The target was a SWIM-type domain-containing protein from Magnoliopsida.

Target sequence: MTSNWAESFNNTTKDARGFPITAAVAFLRSKVQKWFASRKEKADKWTKPLAPEMEEDLALHFEKGRYLNVDSCGPYTLQVHPGGTVMTGGVVDLQEHTCTCGLFQCMKFPCPHACAASQERSISAYTLCSPYYTTEYWRRHMKEQLCQLVTRMIGNCLMTSRT

Starting minibinder sequence: GKVLSFKEILDLYRKGKLNAMVIIKIQKKNGEIEYEYLESLDELSDEKIKKIASSKNQKPRRNSGSSDRRYFDAEVEDGDEKLYITIYARLKN

Co-folded model of the target and the binder:
């Protein structure tokens, strides 16, 4: 979705290359406004707690961890491992949001070990995700992120045309 | 402990004696794979519940590392898509 926006914007700027600079800016602004309206409508209809791609990633991480064994080391500390072999698993801290595999704290999103651990403790995996992945954050900041990209692309176009 | 059938999972869930989440792996006609996370059984539609109950590919399973966890797998056809549904259940004490 985001990569399609950048590709669509590049195609739009190609269409405007023969226009005066002020007309090219107005043309791009109109295209961006239509794109915002479409994206806002999709975001307003989305009812899950995380943005669409993050909901899918969460499900994938649960699937990757479905057969892992979970041993309690404390109220919020769990050792997660494949079982029956020398351990290559992770030690999860559900309070600090860390795993010795490194991914939980690096992504600020539960790794497969953390997903398995959350099941053992009946803790909602949504509480383990950064607020940056929530649908609420996605809706609130979508326009600002796109405006920053448009500003950079318009600036690049003006710099190219000034030479 | 014993494995749970889909009917037993539903009955225990409706009595408040079981927590459950659902993962749906969706195999599209073109071969693409998508995943869907449902935090509770309440998010399963009545249509999907009926399809799971009538599925010929139901596989109840117990997690070997916990007496409280149960898995239930089913394969369901939905139009041109094939759904691999896993219920991750945990018995309440």
């Amino acid at each position: 979705m985001t990569s399609n926006w950048a590709e669509s914007f590049n195609n739009t700027t190609k269409d405007a290359r023969g226009f005066p600079i002020t007309a090219a800016v107005a043309f791009l602004r109109s295209k961006v406004q239509k794109w915002f309206a479409s994206r806002k409508e999709k975001a307003d209809k989305w009812t899950k707690p995380l943005a669409p791609e993050m909901e899918e990633d969460l499900a994938l991480h649960f699937e990757k961890g479905r057969y892992l064994n979970v041993d309690s080391c404390g109220p919020y500390t769990l050792q997660v491992h494949p079982g029956g072999t020398v351990m290559t698993g992770g030690v999860v801290d559900l309070q600090e949001h860390t795993c010795t595999c490194g991914l939980f704290q690096c992504m600020k999103f539960p790794c497969p070990h953390a997903c398995a651990a959350s099941q053992e403790r009946s803790i909602s995996a949504y509480t383990l995700c950064s607020p940056y992945y929530t649908t609420e954050y996605w809706r609130r900041h979508m326009k600002e992120q796109l405006c920053q990209l448009v500003t950079r692309m318009i600036g690049n176009c003006l710099m190219t045309s000034r030479t | 402990g014993k494995v749970l059938s889909f009917k037993e999972i539903l009955d225990l869930y409706r009595k408040g004696k079981l927590n459950a989440m659902v993962i749906i792996k969706i195999q599209k006609k073109n071969g693409e794979i998508e995943y869907e996370y449902l935090e509770s059984l309440d998010e399963l539609s009545d249509e999907k519940i009926k399809k799971i109950a009538s599925s010929k590919n139901q596989k109840p399973r117990r997690n070997s590392g916990s007496s409280d966890r149960r898995y239930f797998d089913a394969e369901v056809e939905d139009g041109d898509e094939k759904l691999y549904i896993t219920i991750y259940a945990r018995l309440k004490n």

All structures and binding outcomes here were predicted by computation, and none was measured.

## Step 1: position 39

The first mutation was E to L at position 39, a binder loop residue that hydrogen-bonded to target S124 and packed against Y126. The prediction was a much worse binder. No reliable pose emerged, perhaps because leucine cannot make that hydrogen bond.

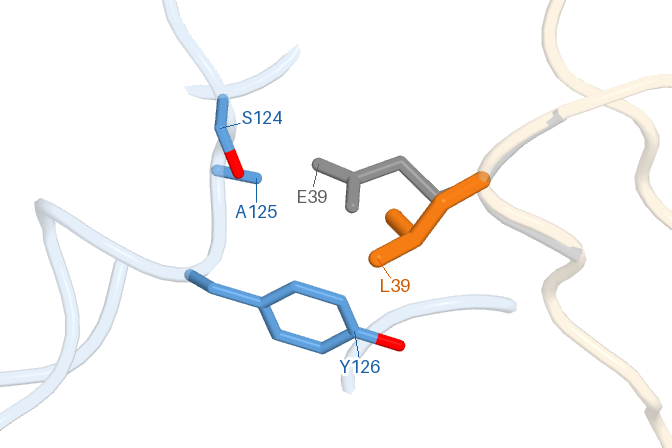
E to L at 39, overlaid on the earlier pose near S124, A125 and Y126, with the old side chain gray, the new orange and target residues blue. The close-ups each come from a single predicted structure, whose polar contacts are dashed; the description keeps to bonds found in a majority of the models.

## Step 2: positions 19 and 64

This step combined N to Q at position 19 with S to Y at position 64. N19 only grazed target S122, and loop residue S64 had no consistent partner. Predicted binding declined sharply. Q19 hydrogen-bonded to S122 and Y64 brushed target N69, neither of which explained the drop.

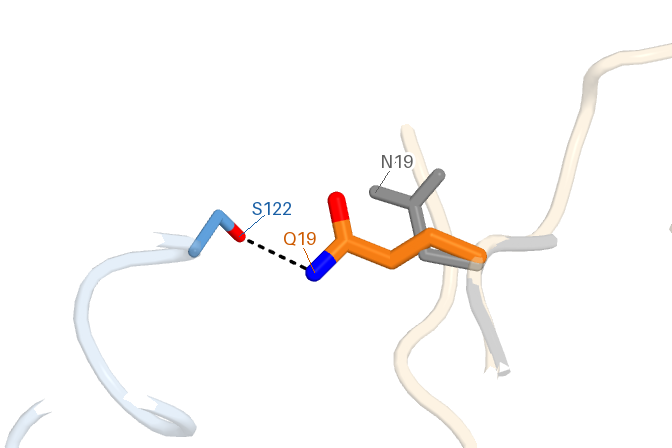
N to Q at 19, beside target S122.

## Step 3: position 90

Next came R to T at position 90, on the fifth strand, where arginine had a salt bridge, packing and a backbone hydrogen bond with target E120. This binder was predicted to bind better and became the working design. T90 hydrogen-bonded to the backbone of target Q119, while binder N63, G65 and S66 gained bonds to target L68, N69 and E120. The shorter side chain may have let that loop settle closer.

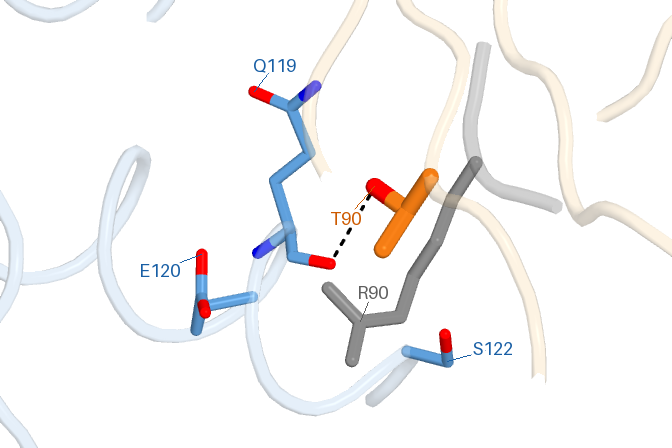
R to T at 90, with target Q119, E120 and S122.

## Step 4: positions 86 and 88

The same strand received T to F at position 86 and Y to N at position 88. T86 hydrogen-bonded to target R66, while Y88 bonded to E63 and packed against F62, R66 and Q119. The complex was predicted to be more stable, and both mutations were carried forward. F86 lay against target E63 and R66, N88 hydrogen-bonded to R66 and Q119, and binder Y35 and F72 gained bonds to E63 and R66. The ring probably suited the nonpolar stems of those charged side chains, although this step could not apportion credit.

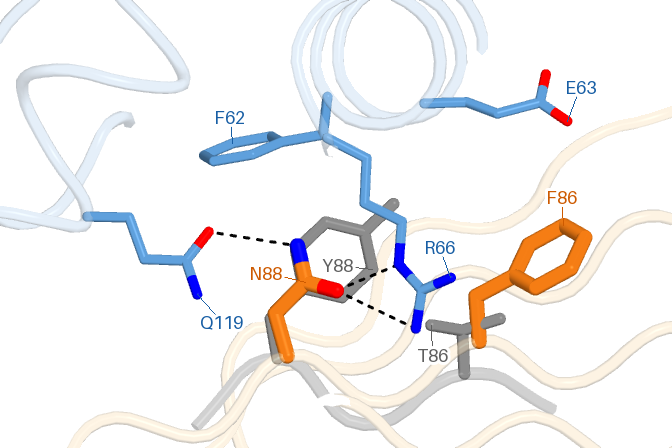
T to F at 86 and Y to N at 88, with target F62, E63, R66 and Q119.

## Step 5: positions 34 and 43

Here the mutations were E to Q at position 34 and E to K at position 43. E34 hardly reached target E56, and E43 formed a salt bridge with target K48. The expected effect on affinity was detrimental. Q34 remained marginal and K43 had no steady contact. Reversing the charge near K48 was a plausible cause, even though binder E36 took over the salt bridge.

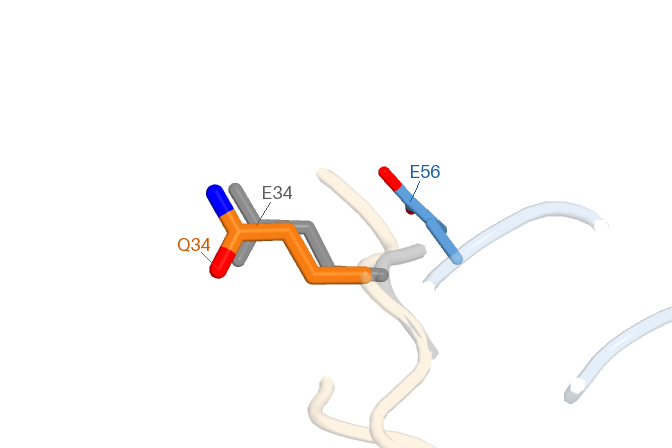
E to Q at 34, beside target E56.

## Step 6: position 23

The mutation was I to W at position 23, a first-strand residue resting on target F62 and E63. In the prediction, this binder fell far short of the working design. W23 touched target A59 and F62, but binder Y35 and F86 both lost hold of E63. The bulky indole probably crowded its neighbours off the helix.

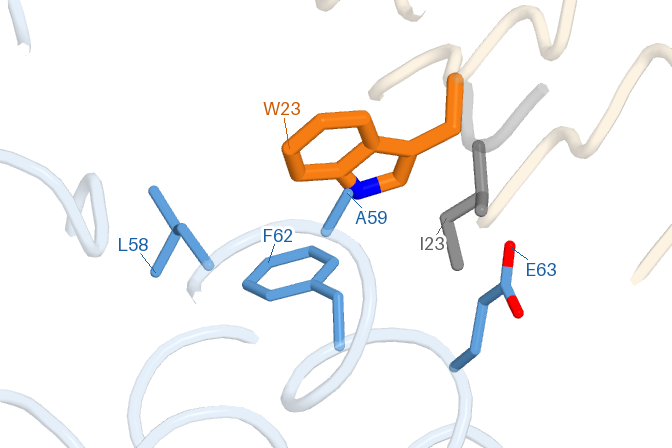
I to W at 23, with target L58, A59, F62 and E63.

## Step 7: positions 36 and 39

This step paired E to F at position 36 with E to Q at position 39. E36 skimmed target A59, while E39 engaged S124 and Y126. The computed result was a far weaker binder. F36 stayed peripheral, and Q39 kept the Y126 packing without the S124 bond. That suggested a need for the carboxylate, though F36 could have contributed.

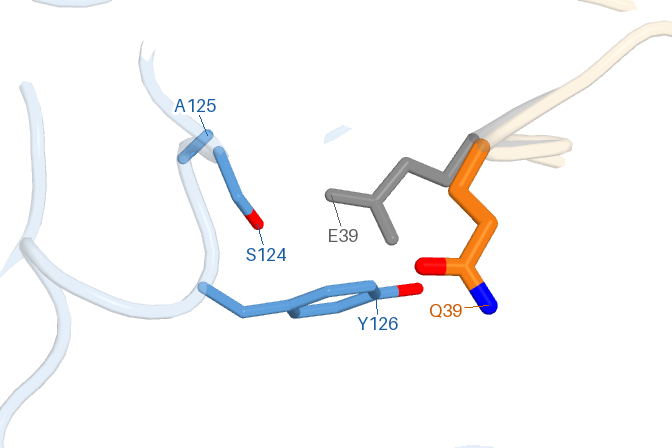
E to Q at 39, with target S124, A125 and Y126.

## Step 8: position 88

The binder received N to Q at position 88, where asparagine bonded to target R66 and Q119. Modelled binding was essentially unchanged, so N88 stayed. The longer amide kept R66 but let go of Q119, suggesting that this contact was dispensable.

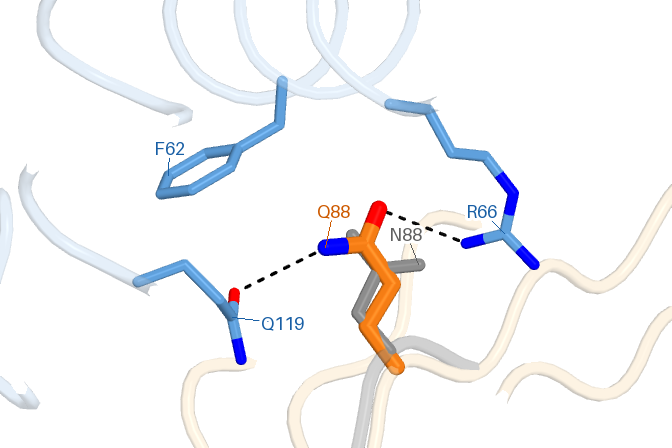
N to Q at 88, with target F62, R66 and Q119.

## Step 9: position 86

Next was F to W at position 86, whose ring lay on target E63 and R66. This variant was predicted to bind much worse. W86 kept both partners, but binder Y35 lost its E63 packing, F72 lost its backbone bond to R66, and binder D68 approached the like-charged target E120. Despite new loop bonds, the larger ring seemed to disturb the fit.

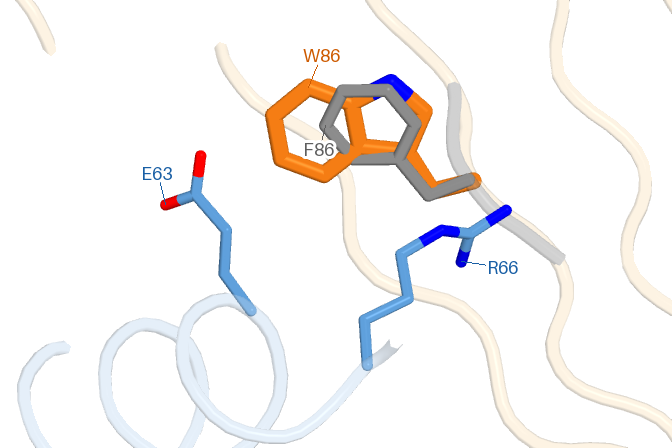
F to W at 86, with target E63 and R66.

## Step 10: position 86

F to T at position 86 restored the starting residue in place of the ring against target E63 and R66. The complex was expected to be less stable. T86 hydrogen-bonded to R66 but missed E63, and the bonds binder Y35 and F72 had gained in step 4 disappeared. With N88 unchanged, this isolated a benefit of phenylalanine, which apparently covered the helix without crowding it.

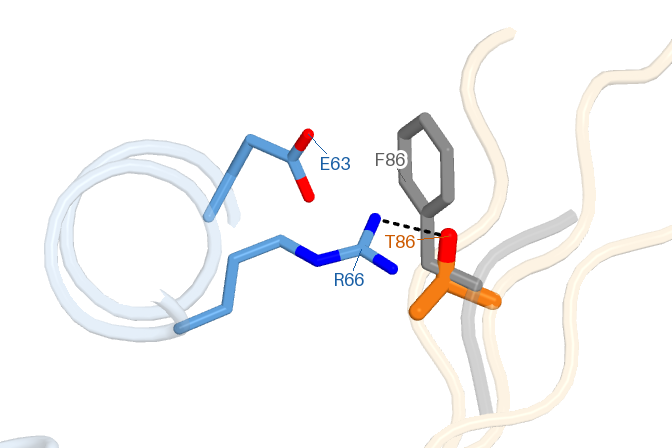
F to T at 86, with target E63 and R66.

## Step 11: position 39

The mutation E to Y at position 39 replaced the glutamate contacting target S124 and Y126. The predicted effect on affinity was severely detrimental. Y39 packed against both but made no hydrogen bond, and binder Y37 lost its backbone bond to target K48. Packing apparently could not replace a carboxylate accepting a bond from serine.

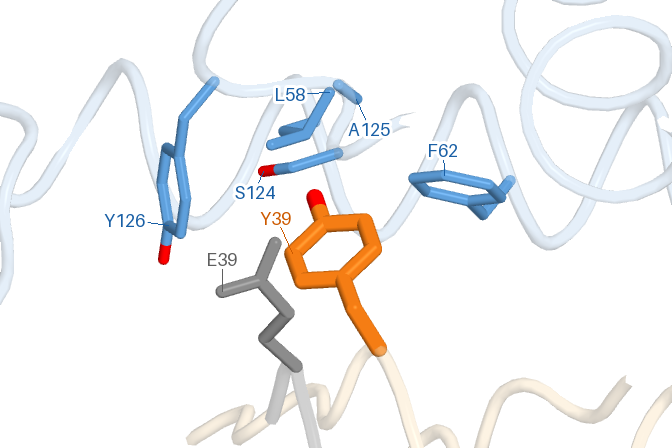
E to Y at 39, with target L58, F62, S124, A125 and Y126.

## Step 12: position 35

This step made Y to I at position 35, on the second strand. The tyrosine covered target E56, A59, L60 and E63, bonding to E63 and, through its backbone, to E56. The variant was computed to perform like the working design, which kept Y35. I35 covered the same residues without those bonds, so hydrophobic coverage seemed to matter most.

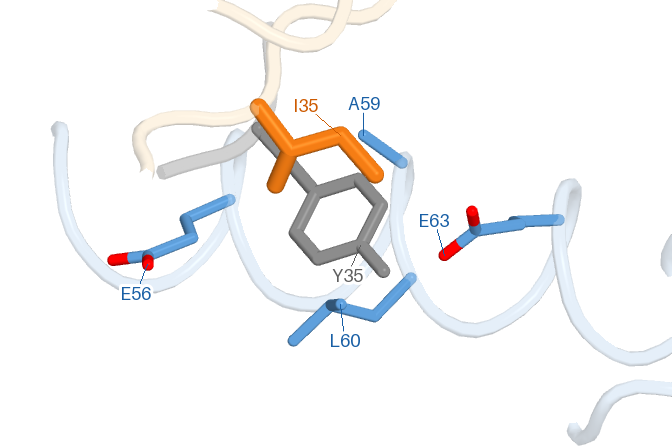
Y to I at 35, with target E56, A59, L60 and E63.

## Step 13: position 34

Then came E to R at position 34, where glutamate made only glancing contact with target E56. This was predicted to be a better binder, and it became the working design. R34 formed a salt bridge with E56, and binder G65 regained a backbone bond to target N69. The long, positive side chain likely supplied an attraction that neither glutamate nor glutamine could.

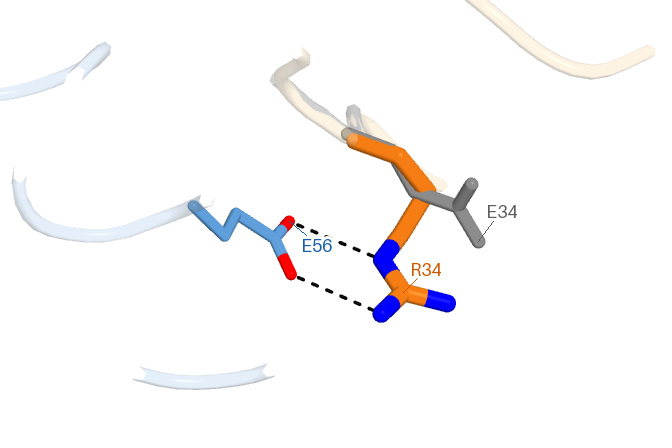
E to R at 34, beside target E56.

## Step 14: position 88

N to L at position 88 removed the amide bonded to target R66 and Q119. Predicted binding stayed about level, and N88 was retained. L88 packed against target F62 and Q119 instead, so nonpolar contact may have offset the lost hydrogen bonds.

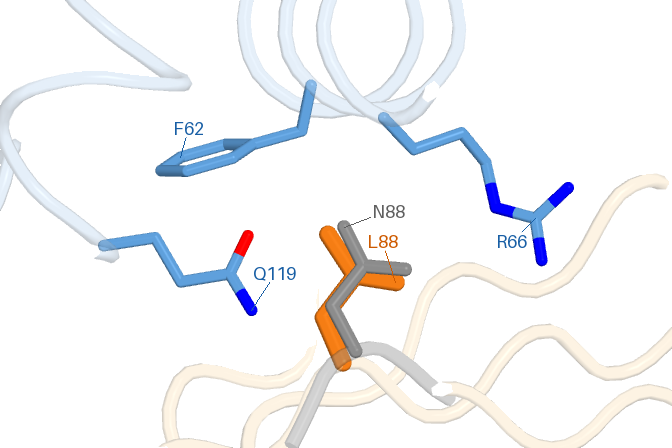
N to L at 88, with target F62, R66 and Q119.

## Step 15: positions 39 and 86

This step joined E to L at position 39 with F to E at position 86, replacing the partners of target S124 and Y126 and of E63 and R66, respectively. The binder was expected to bind far worse, with no dependable pose. Since L39 alone had done likewise in step 1, little could be inferred about E86.

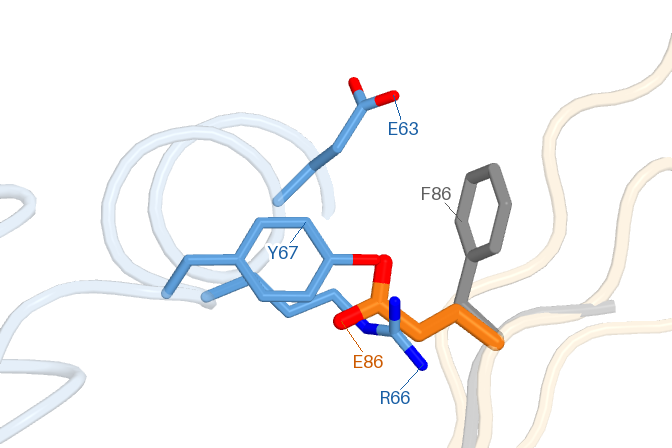
F to E at 86, overlaid on the earlier pose near target E63, R66 and Y67.

## Step 16: positions 37 and 38

The mutations were Y to E at position 37 and L to K at position 38. Y37 nestled among target L58, A59, F62 and Y126 and made a backbone bond to K48, which L38 only brushed. The complex was predicted to be much less stable. The pose shifted, E37 scarcely reached Y126, K38 had no lasting partner, and binder R34 and Y35 lost their bonds to E56. A charge probably suited that hydrophobic patch poorly, though neither mutation was tested alone.

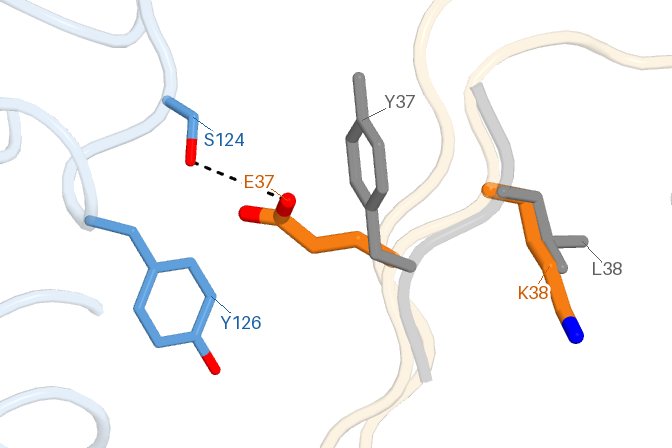
Y to E at 37 and L to K at 38, with the old binder overlaid on the new pose near target S124 and Y126.

## The final design and what the target wants

The best design came from step 13 and carried R34, F86, N88 and T90. It was predicted to bind far better than the start, with a confidently modelled interface.

Final sequence: GKVLSFKEILDLYRKGKLNAMVIIKIQKKNGEIRYEYLESLDELSDEKIKKIASSKNQKPRRNSGSSDRRYFDAEVEDGDEKLYIFINATLKN

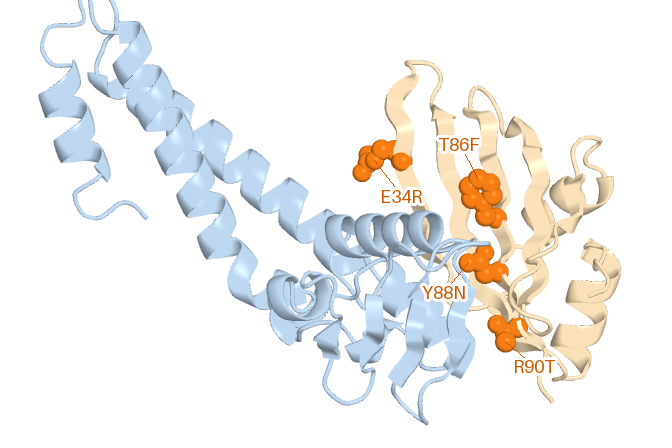
The final complex, with the target pale blue, the binder pale orange and the mutated side chains as orange spheres.

The predictions favored fitted hydrophobic side chains along the target helix spanning E56 to R66: isoleucine at binder position 23, phenylalanine at 86, tyrosine or isoleucine at 35 and, less directly tested, tyrosine at 37. Around these, they favored glutamate at 39 for target S124, arginine at 34 for E56, threonine at 90 beside Q119, and probably an acid at 43 for K48. Position 88 accepted asparagine, glutamine or leucine.

They argued against replacing E39, putting tryptophan at 23 or 86, and the paired charges tried at 37 and 38. An extra hydrogen bond or salt bridge did not by itself ensure better predicted binding.